# Side-chain changes in a minibinder for phosphopantetheine adenylyltransferase

The target was bacterial phosphopantetheine adenylyltransferase.

Target sequence: MRTAVFAGTFDPITLGHVDVVRRGLALFDEVVVSIGHNPAKSRTLSLETRVQLVEAACASLGNVRVDTYEGLTVEHARKLGAAAILRGLRDATDLGFEAPIAHANRGMAPAIETVFVLTDPALAFVSSSLMREIVAAGGDASRWLPPASWAALRAALRP

Starting binder sequence: SIPVAGLTPREFFDAVREAYERQYGEPLADYDPDGPITPEQMDAIVAFAEENAAAEPGYRRLLDFLDDNPDIETIEELLRVFN

All structures and binding outcomes here were predicted by computer, and none was measured.

## Variant 1

The binder changes Phe13Trp, Gln23Arg, Ile37Leu and Glu56Asp gave higher predicted affinity than the start, and this variant became the working design. None of these positions had made steady target contact, and afterwards only Leu37 brushed target Ala40. The binder shifted, bringing its Pro39 against target Ala40 and its Met42 against target Ala40 and Lys41, while some packing near its N terminus was lost. The new placement may explain the gain, but no single change could be credited.

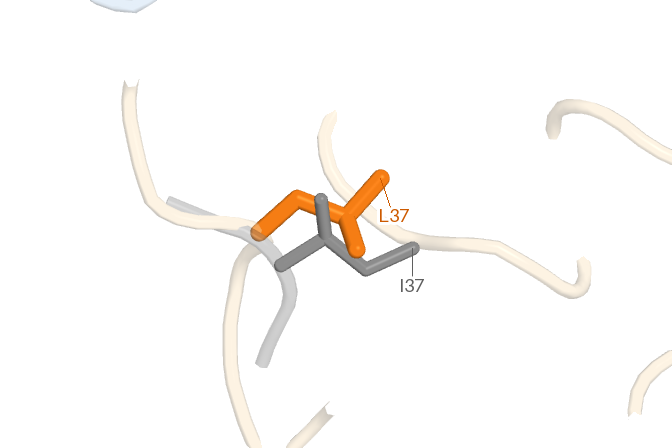
Ile37Leu, with the old binder laid onto the new pose, the old side chain gray and the new orange; target residues, blue in close-ups, were too distant to draw. Here and below, any dashes link polar atoms that lie close in one sampled model; the text counts only contacts that most of the models share.

## Variant 2

With Asp64Trp, Leu66Val, Asp67Glu and Pro70Phe, predicted affinity was far lower than for the working design, and no reliable complex emerged. Binder Asp64 had formed a salt bridge with target Arg90 and hydrogen bonds with target Ser127 and Ser129. A bulky, neutral tryptophan probably could not replace that network.

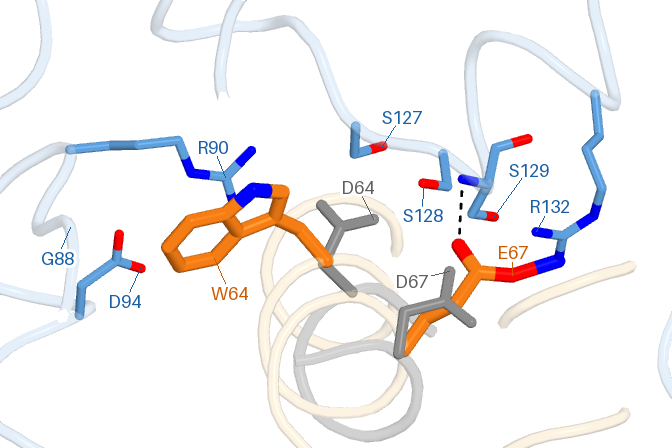
Asp67Glu and Asp64Trp with target Arg90, Ser127, Ser129 and Arg132.

## Variant 3

Arg60Ile, Leu66Gln, Pro70Ala and Arg80Tyr made predicted affinity much lower and left the binder's placement uncertain. Binder Arg60 had paired with target Glu133, hydrogen-bonded to target Ser129 and rested against target Leu130. Isoleucine offers neither charge nor side-chain hydrogen bonds, a plausible cost, and alanine may have covered target Gly8 and Gly36 less well than proline.

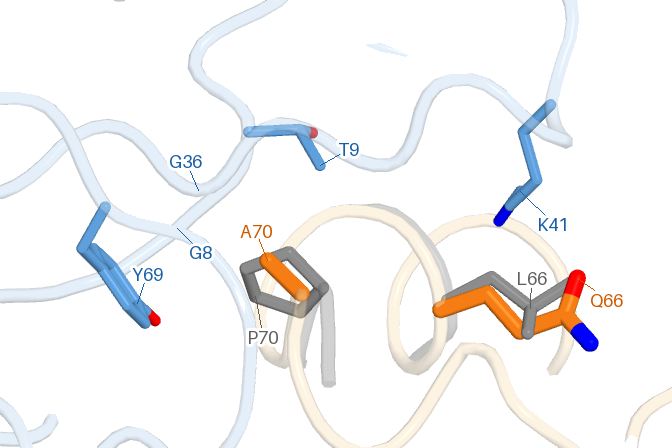
Pro70Ala and Leu66Gln with target Gly8, Thr9, Gly36 and Lys41.

## Variant 4

After Leu66Thr, Asp67Phe, Asp68Gln and Val81Ile, predicted affinity was far lower. The complex could not be modelled with confidence. In the working design, binder Asp67 had formed salt bridges with target Lys41 and Arg132, and binder Asp68 with target Arg90. Removing both acids likely left this basic patch poorly matched.

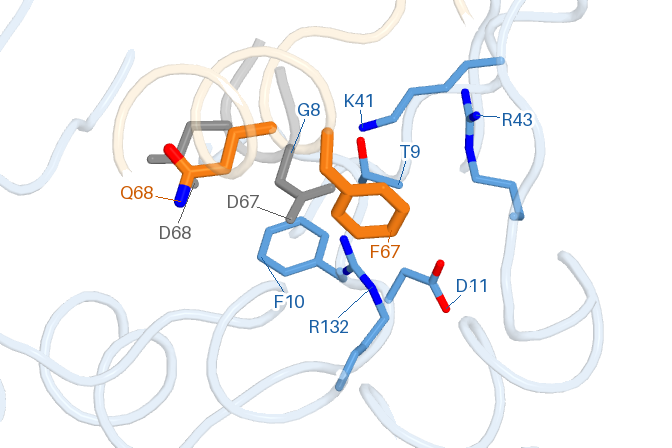
Asp67Phe and Asp68Gln, laid onto the earlier pose, with target Thr9, Lys41 and Arg132.

## Variant 5

Combining Pro39Glu, Arg60His, Asp67Glu and Asp68Glu in the binder led to much lower predicted affinity. Binder His60 only grazed target Glu133, losing the arginine's bonds. Binder Glu67 held target Thr9 and Arg132 but released Lys41, and binder Glu68 traded the salt bridge with target Arg90 for a hydrogen bond to target His17. Keeping the charge on longer side chains did not preserve every pairing, suggesting that reach mattered too.

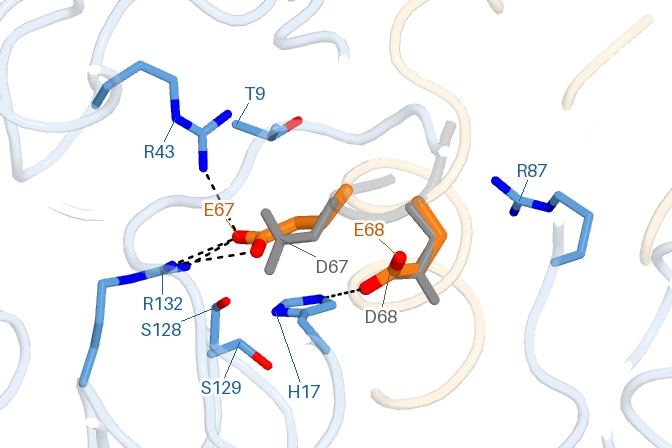
Asp67Glu and Asp68Glu with target Thr9, His17, Arg87 and Arg132.

## Variant 6

For the binder carrying Thr38Phe, Pro39Glu, Leu63Ile and Asp68Asn, predicted affinity was far lower. The first three positions kept their contacts. Binder Asn68 retained a backbone hydrogen bond to target Arg87 but lost the salt bridge with target Arg90, and binder Asp67 lost its bridge to target Lys41. New hydrogen bonds to target Lys41 and Ser42 apparently did not make up for the charge pairs.

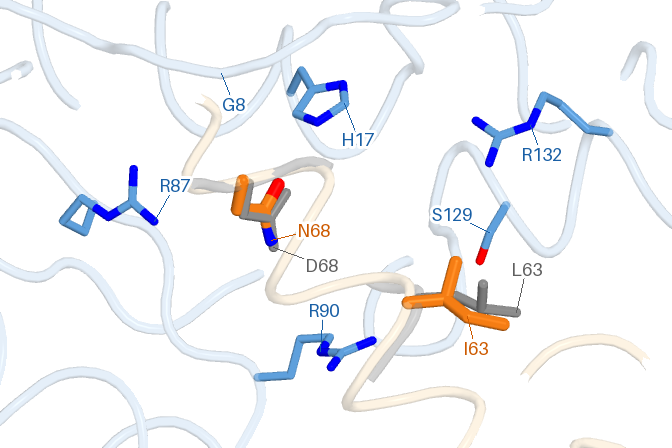
Asp68Asn and Leu63Ile with target Arg87, Arg90 and Ser129.

## Variant 7

Binder changes Pro39Val, Leu63Ile, Asp67Leu and Asp71Trp produced sharply lower predicted affinity and no dependable binding mode. Binder Asp71 had hydrogen-bonded to both the backbone and side chain of target Thr73. Hydrophobic replacements here and at binder position 67 probably removed two polar anchors at once.

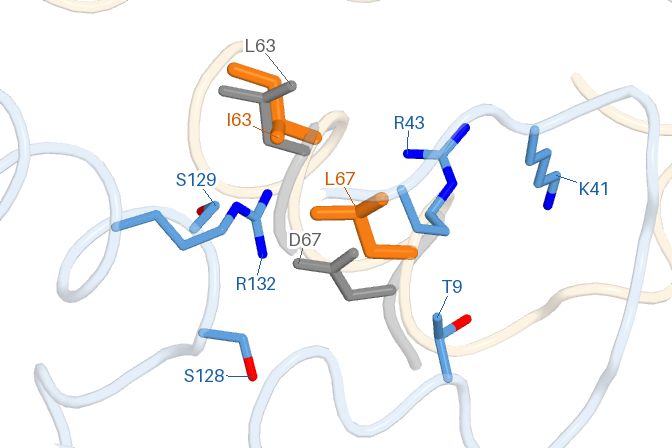
Asp67Leu and Leu63Ile with target Thr9, Lys41, Ser129 and Arg132.

## Variant 8

When the binder received Pro39Asp, Ala49Leu, Asn69Asp and Val81Leu, predicted affinity was much lower. Binder residue 69 exchanged its hydrogen bond to target Arg87 for a backbone bond to target Lys41, and binder residue 81 moved from target Phe97 to Pro100 and Ile101. The binder shifted, and its second helix lost contacts with target Ala40, Lys41 and Ser42, which may have outweighed new packing elsewhere.

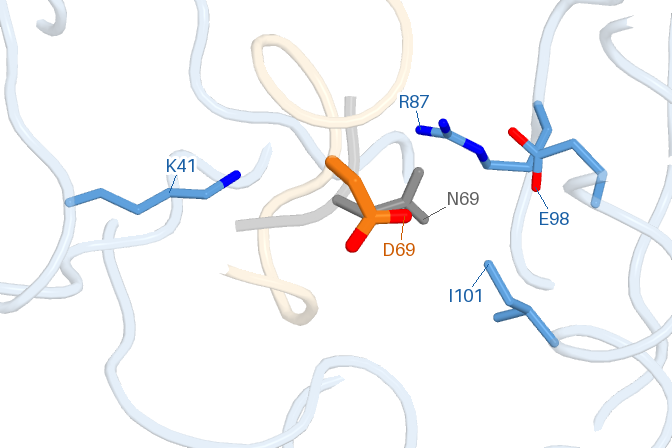
Asn69Asp with target Lys41, Arg87, Glu98 and Ile101.

## Variant 9

Asp64Lys, Asp67Pro, Asp71Glu and Arg80Lys left predicted affinity far lower, without a trustworthy structure of the complex. Binder Lys64 put a positive charge where an acid had paired with target Arg90. Proline at binder position 67 removed another acid and, lacking a backbone NH, may also have distorted the third helix.

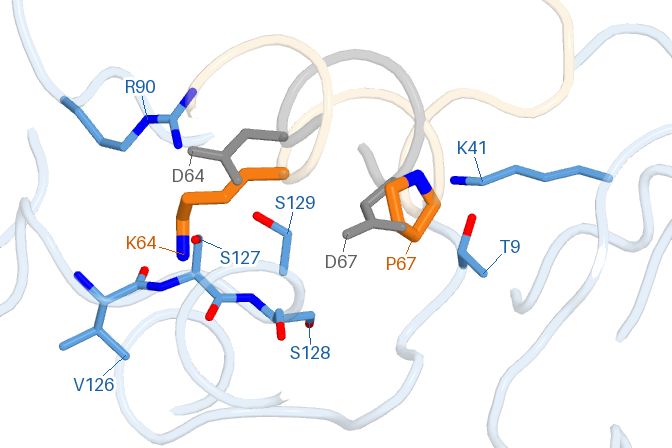
Asp67Pro and Asp64Lys, laid onto the earlier pose, with target Thr9, Lys41, Arg90 and Ser127.

## Variant 10

With Asp43Leu, Phe65Tyr, Leu66Phe and Asp71Thr, predicted affinity came out much lower, and the binding mode was unresolved. Leucine could not repeat the side-chain hydrogen bond from binder Asp43 to target Ser42. Binder Phe65 had lain against target Phe97 and Ile101, where an added hydroxyl may have been unwelcome, and the hold on target Thr73 may also have suffered.

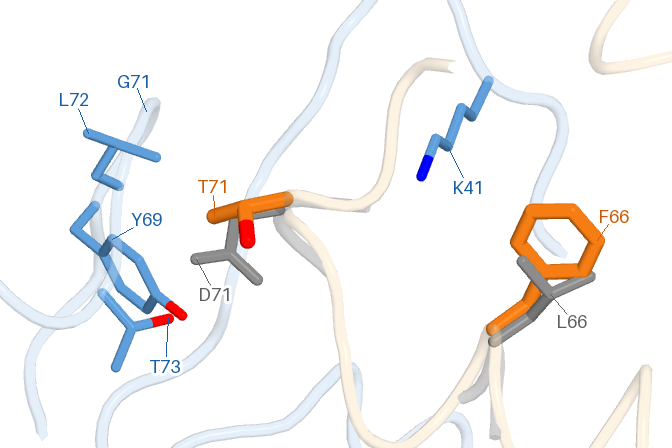
Asp71Thr and Leu66Phe with target Lys41, Leu72 and Thr73.

## Variant 11

Val4Leu, Ala29Glu, Ile75Leu and Val81Pro yielded higher predicted affinity, and all four were carried into the working design. Of these binder positions, only 81 touched the target steadily, meeting target Phe97 both before and after. Binder Phe82 now joined it on that ring, and binder Leu66 settled against target Lys41. Proline's rigid backbone may have positioned its aromatic neighbour, although that change was not tested alone.

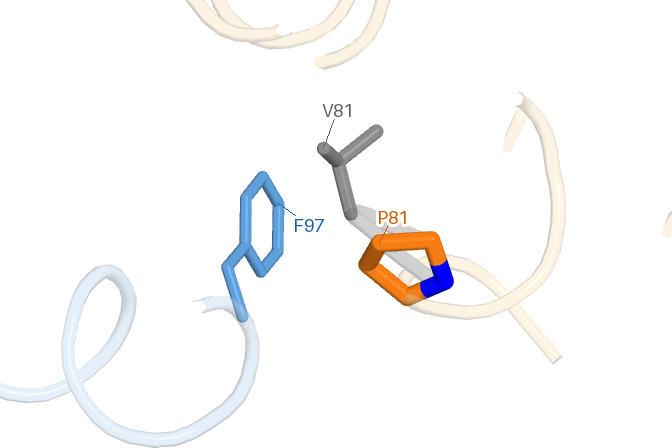
Val81Pro with target Phe97.

## Variant 12

Val46Ile, Leu63Val, Asp67Gln and Asp68Glu gave lower predicted affinity than the new working design. Binder Gln67 kept the backbone bonds to target Thr9, but a hydrogen bond to target Arg132 replaced the salt bridges. Binder Glu68 reached target His17, and binder Ile46 and Val63 pressed against target Lys41 and Ser129, respectively. A new salt bridge between binder Glu50 and target Arg132 may have cushioned the loss.

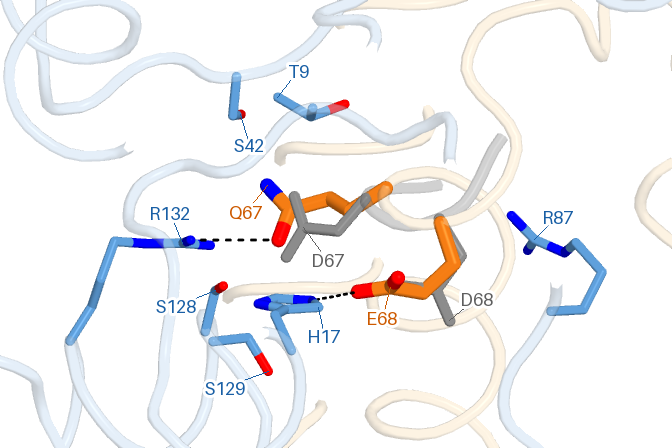
Asp67Gln and Asp68Glu with target Thr9, His17, Arg87 and Arg132.

## Variant 13

Following binder changes Thr38Ser, Pro39Tyr, Leu66Met and Pro70Arg, predicted affinity was far lower. Binder Pro70 had fitted against target Gly8 and Gly36. The long arginine instead paired with target Glu98 and came close to the like charge of target Arg87. The binder moved, and its Met42 and Asp43 lost their hold on target residues 40 to 42. Both repulsion and displacement could have contributed.

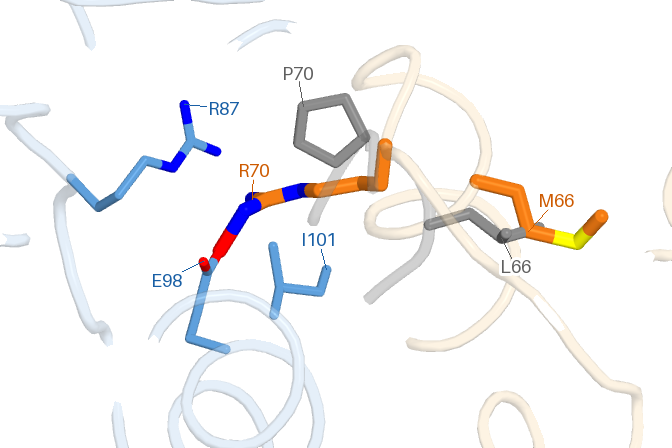
Pro70Arg and Leu66Met, with the old binder laid onto the new pose, beside target Arg87, Glu98 and Ile101.

## Variant 14

Thr38Val, Arg60Val, Asp68Tyr and Pro70Tyr resulted in much lower predicted affinity, with no convincing placement. Binder Val60 could not supply the arginine's salt bridge to target Glu133. The two tyrosines may also have been too large where the binder had closely approached target Arg87, Gly8 and Gly36.

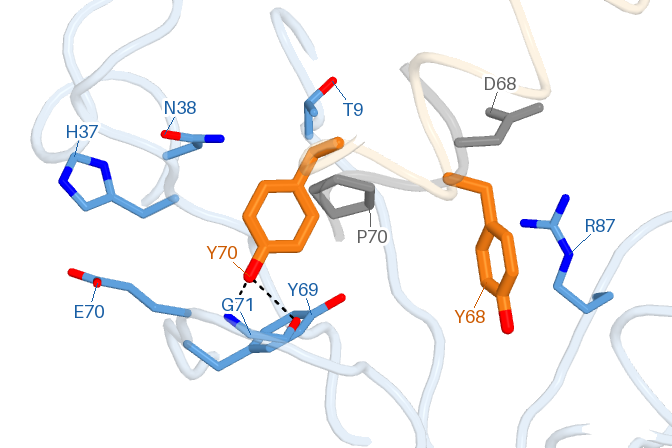
Pro70Tyr and Asp68Tyr with target Thr9, Asn38, Tyr69 and Arg87.

## Variant 15

With Arg60Asn, Asp67Val, Asp71His and Phe82Tyr, predicted affinity was far lower. The model was too uncertain to show new contacts. The changes removed the binder's charged partners for target Glu133, Lys41 and Arg132, along with the acid holding target Thr73, so the cost was plausibly shared.

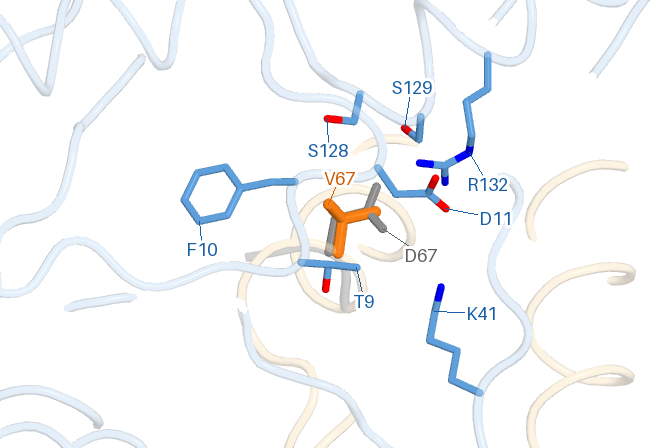
Asp67Val, laid onto the earlier pose, with target Thr9, Lys41 and Arg132.

## Variant 16

Thr38Val, Val46Tyr, Arg60Glu and Asp71Met drove predicted affinity much lower. Binder Glu60 faced target Glu133, turning an attractive pair into a likely repulsive one. Binder Met71 gave up the hydrogen bonds to target Thr73 and lay against target His37, Asn38, Glu70 and Gly71. That packing, and binder Tyr46 against target Lys41, apparently could not compensate.

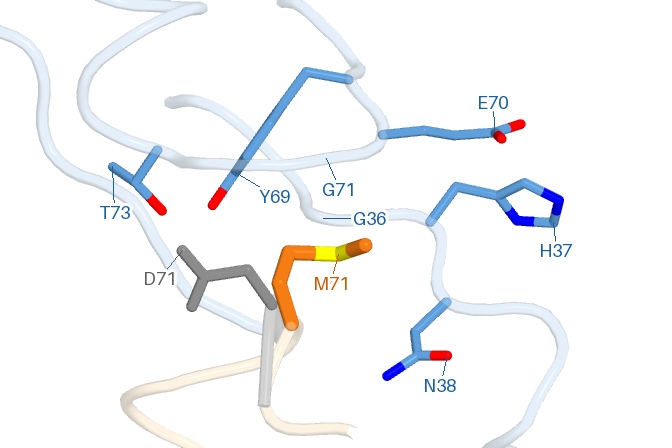
Asp71Met with target His37, Asn38, Glu70, Gly71 and Thr73.

## Variant 17

Leu4Val, Arg23Gln and Pro81Val restored starting residues alongside Val46Ala, and predicted affinity was lower. Binder Val81 left target Phe97 and only skimmed target Pro100 and Ala104. Binder Phe82 also lost that ring, while target Lys41 lost its packing with binder Leu66 and its salt bridge with binder Asp67. This fitted a positioning role for the proline without isolating it.

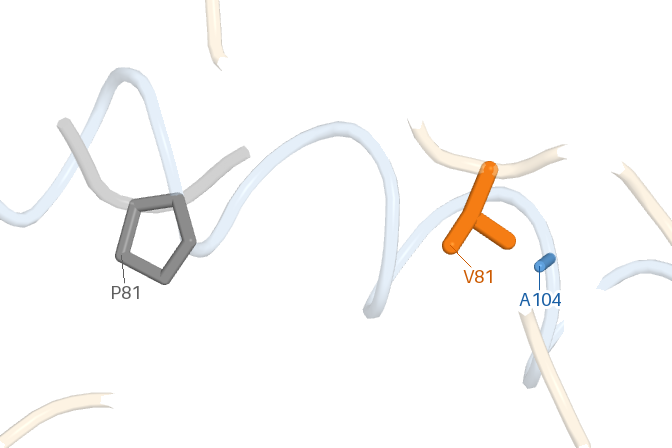
Pro81Val, with the old binder laid onto the new pose, beside target Ala104.

## Variant 18

Leu66Gln, Asp68Gly, Pro70Val and Asp71Lys brought far lower predicted affinity. Binder Val70 still covered target Gly8 and Gly36, but binder Gly68 lost the backbone bond to target Arg87, and binder Lys71 lost the bonds to target Thr73. Binder Asp67 also gave up its salt bridge with target Lys41. These polar losses seemed the likeliest cause.

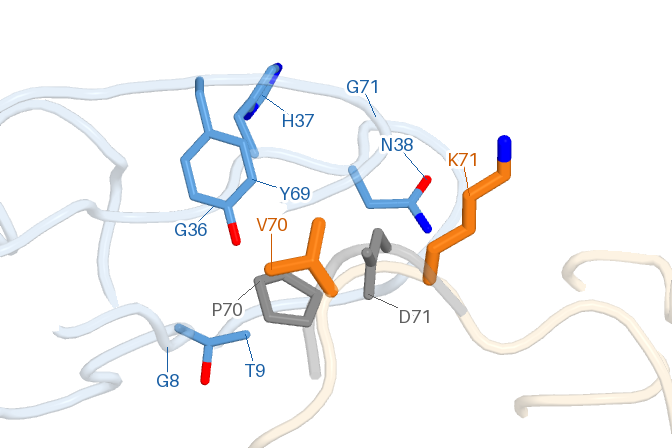
Pro70Val and Asp71Lys with target Gly8, Gly36, Asn38 and Tyr69.

## The final design

Variant 11 was the best overall, combining its own changes with those of variant 1. Its predicted affinity was far higher than the start's, and its interface was modelled with confidence.

Final binder sequence: SIPLAGLTPREFWDAVREAYERRYGEPLEDYDPDGPLTPEQMDAIVAFAEENAAADPGYRRLLDFLDDNPDIETLEELLRPFN

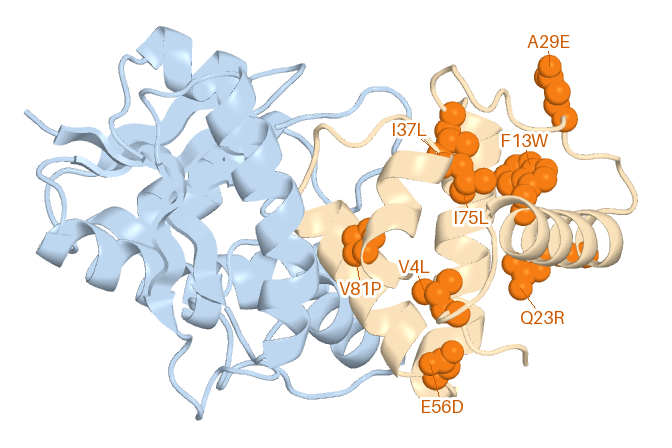
The whole final complex, with the target pale blue, the binder pale orange and side chains that differ from the start as orange spheres.

## What this target wants from a binder

The predictions favored a charge-matched third helix: binder Arg60 for target Glu133 and Ser129, binder Arg61 for target Asp91 and Asp94, and short acids at binder positions 64, 67 and 68 for the patch around target Lys41, Arg87, Arg90 and Arg132. In the binder's following loop, they favored Asn69 bonding to target Arg87, compact Pro70 against target Gly8 and Gly36, and Asp71 bonding to target Thr73.

Around that core, they favored nonpolar rings at binder Phe65, Pro81 and Phe82 against target Phe97. Nonpolar binder Pro39, Met42 and Leu66 covered target Ala40 and Lys41, while binder Asp43 hydrogen-bonded to target Ser42.

Because changes came in groups, these individual preferences remained inferences. Both gains in predicted affinity left the polar core's residues unchanged and added packing around it. The predictions argued against neutralizing, reversing or lengthening the core's charged side chains, adding bulk at binder position 70, and pulling the second helix away from target residues 40 to 42.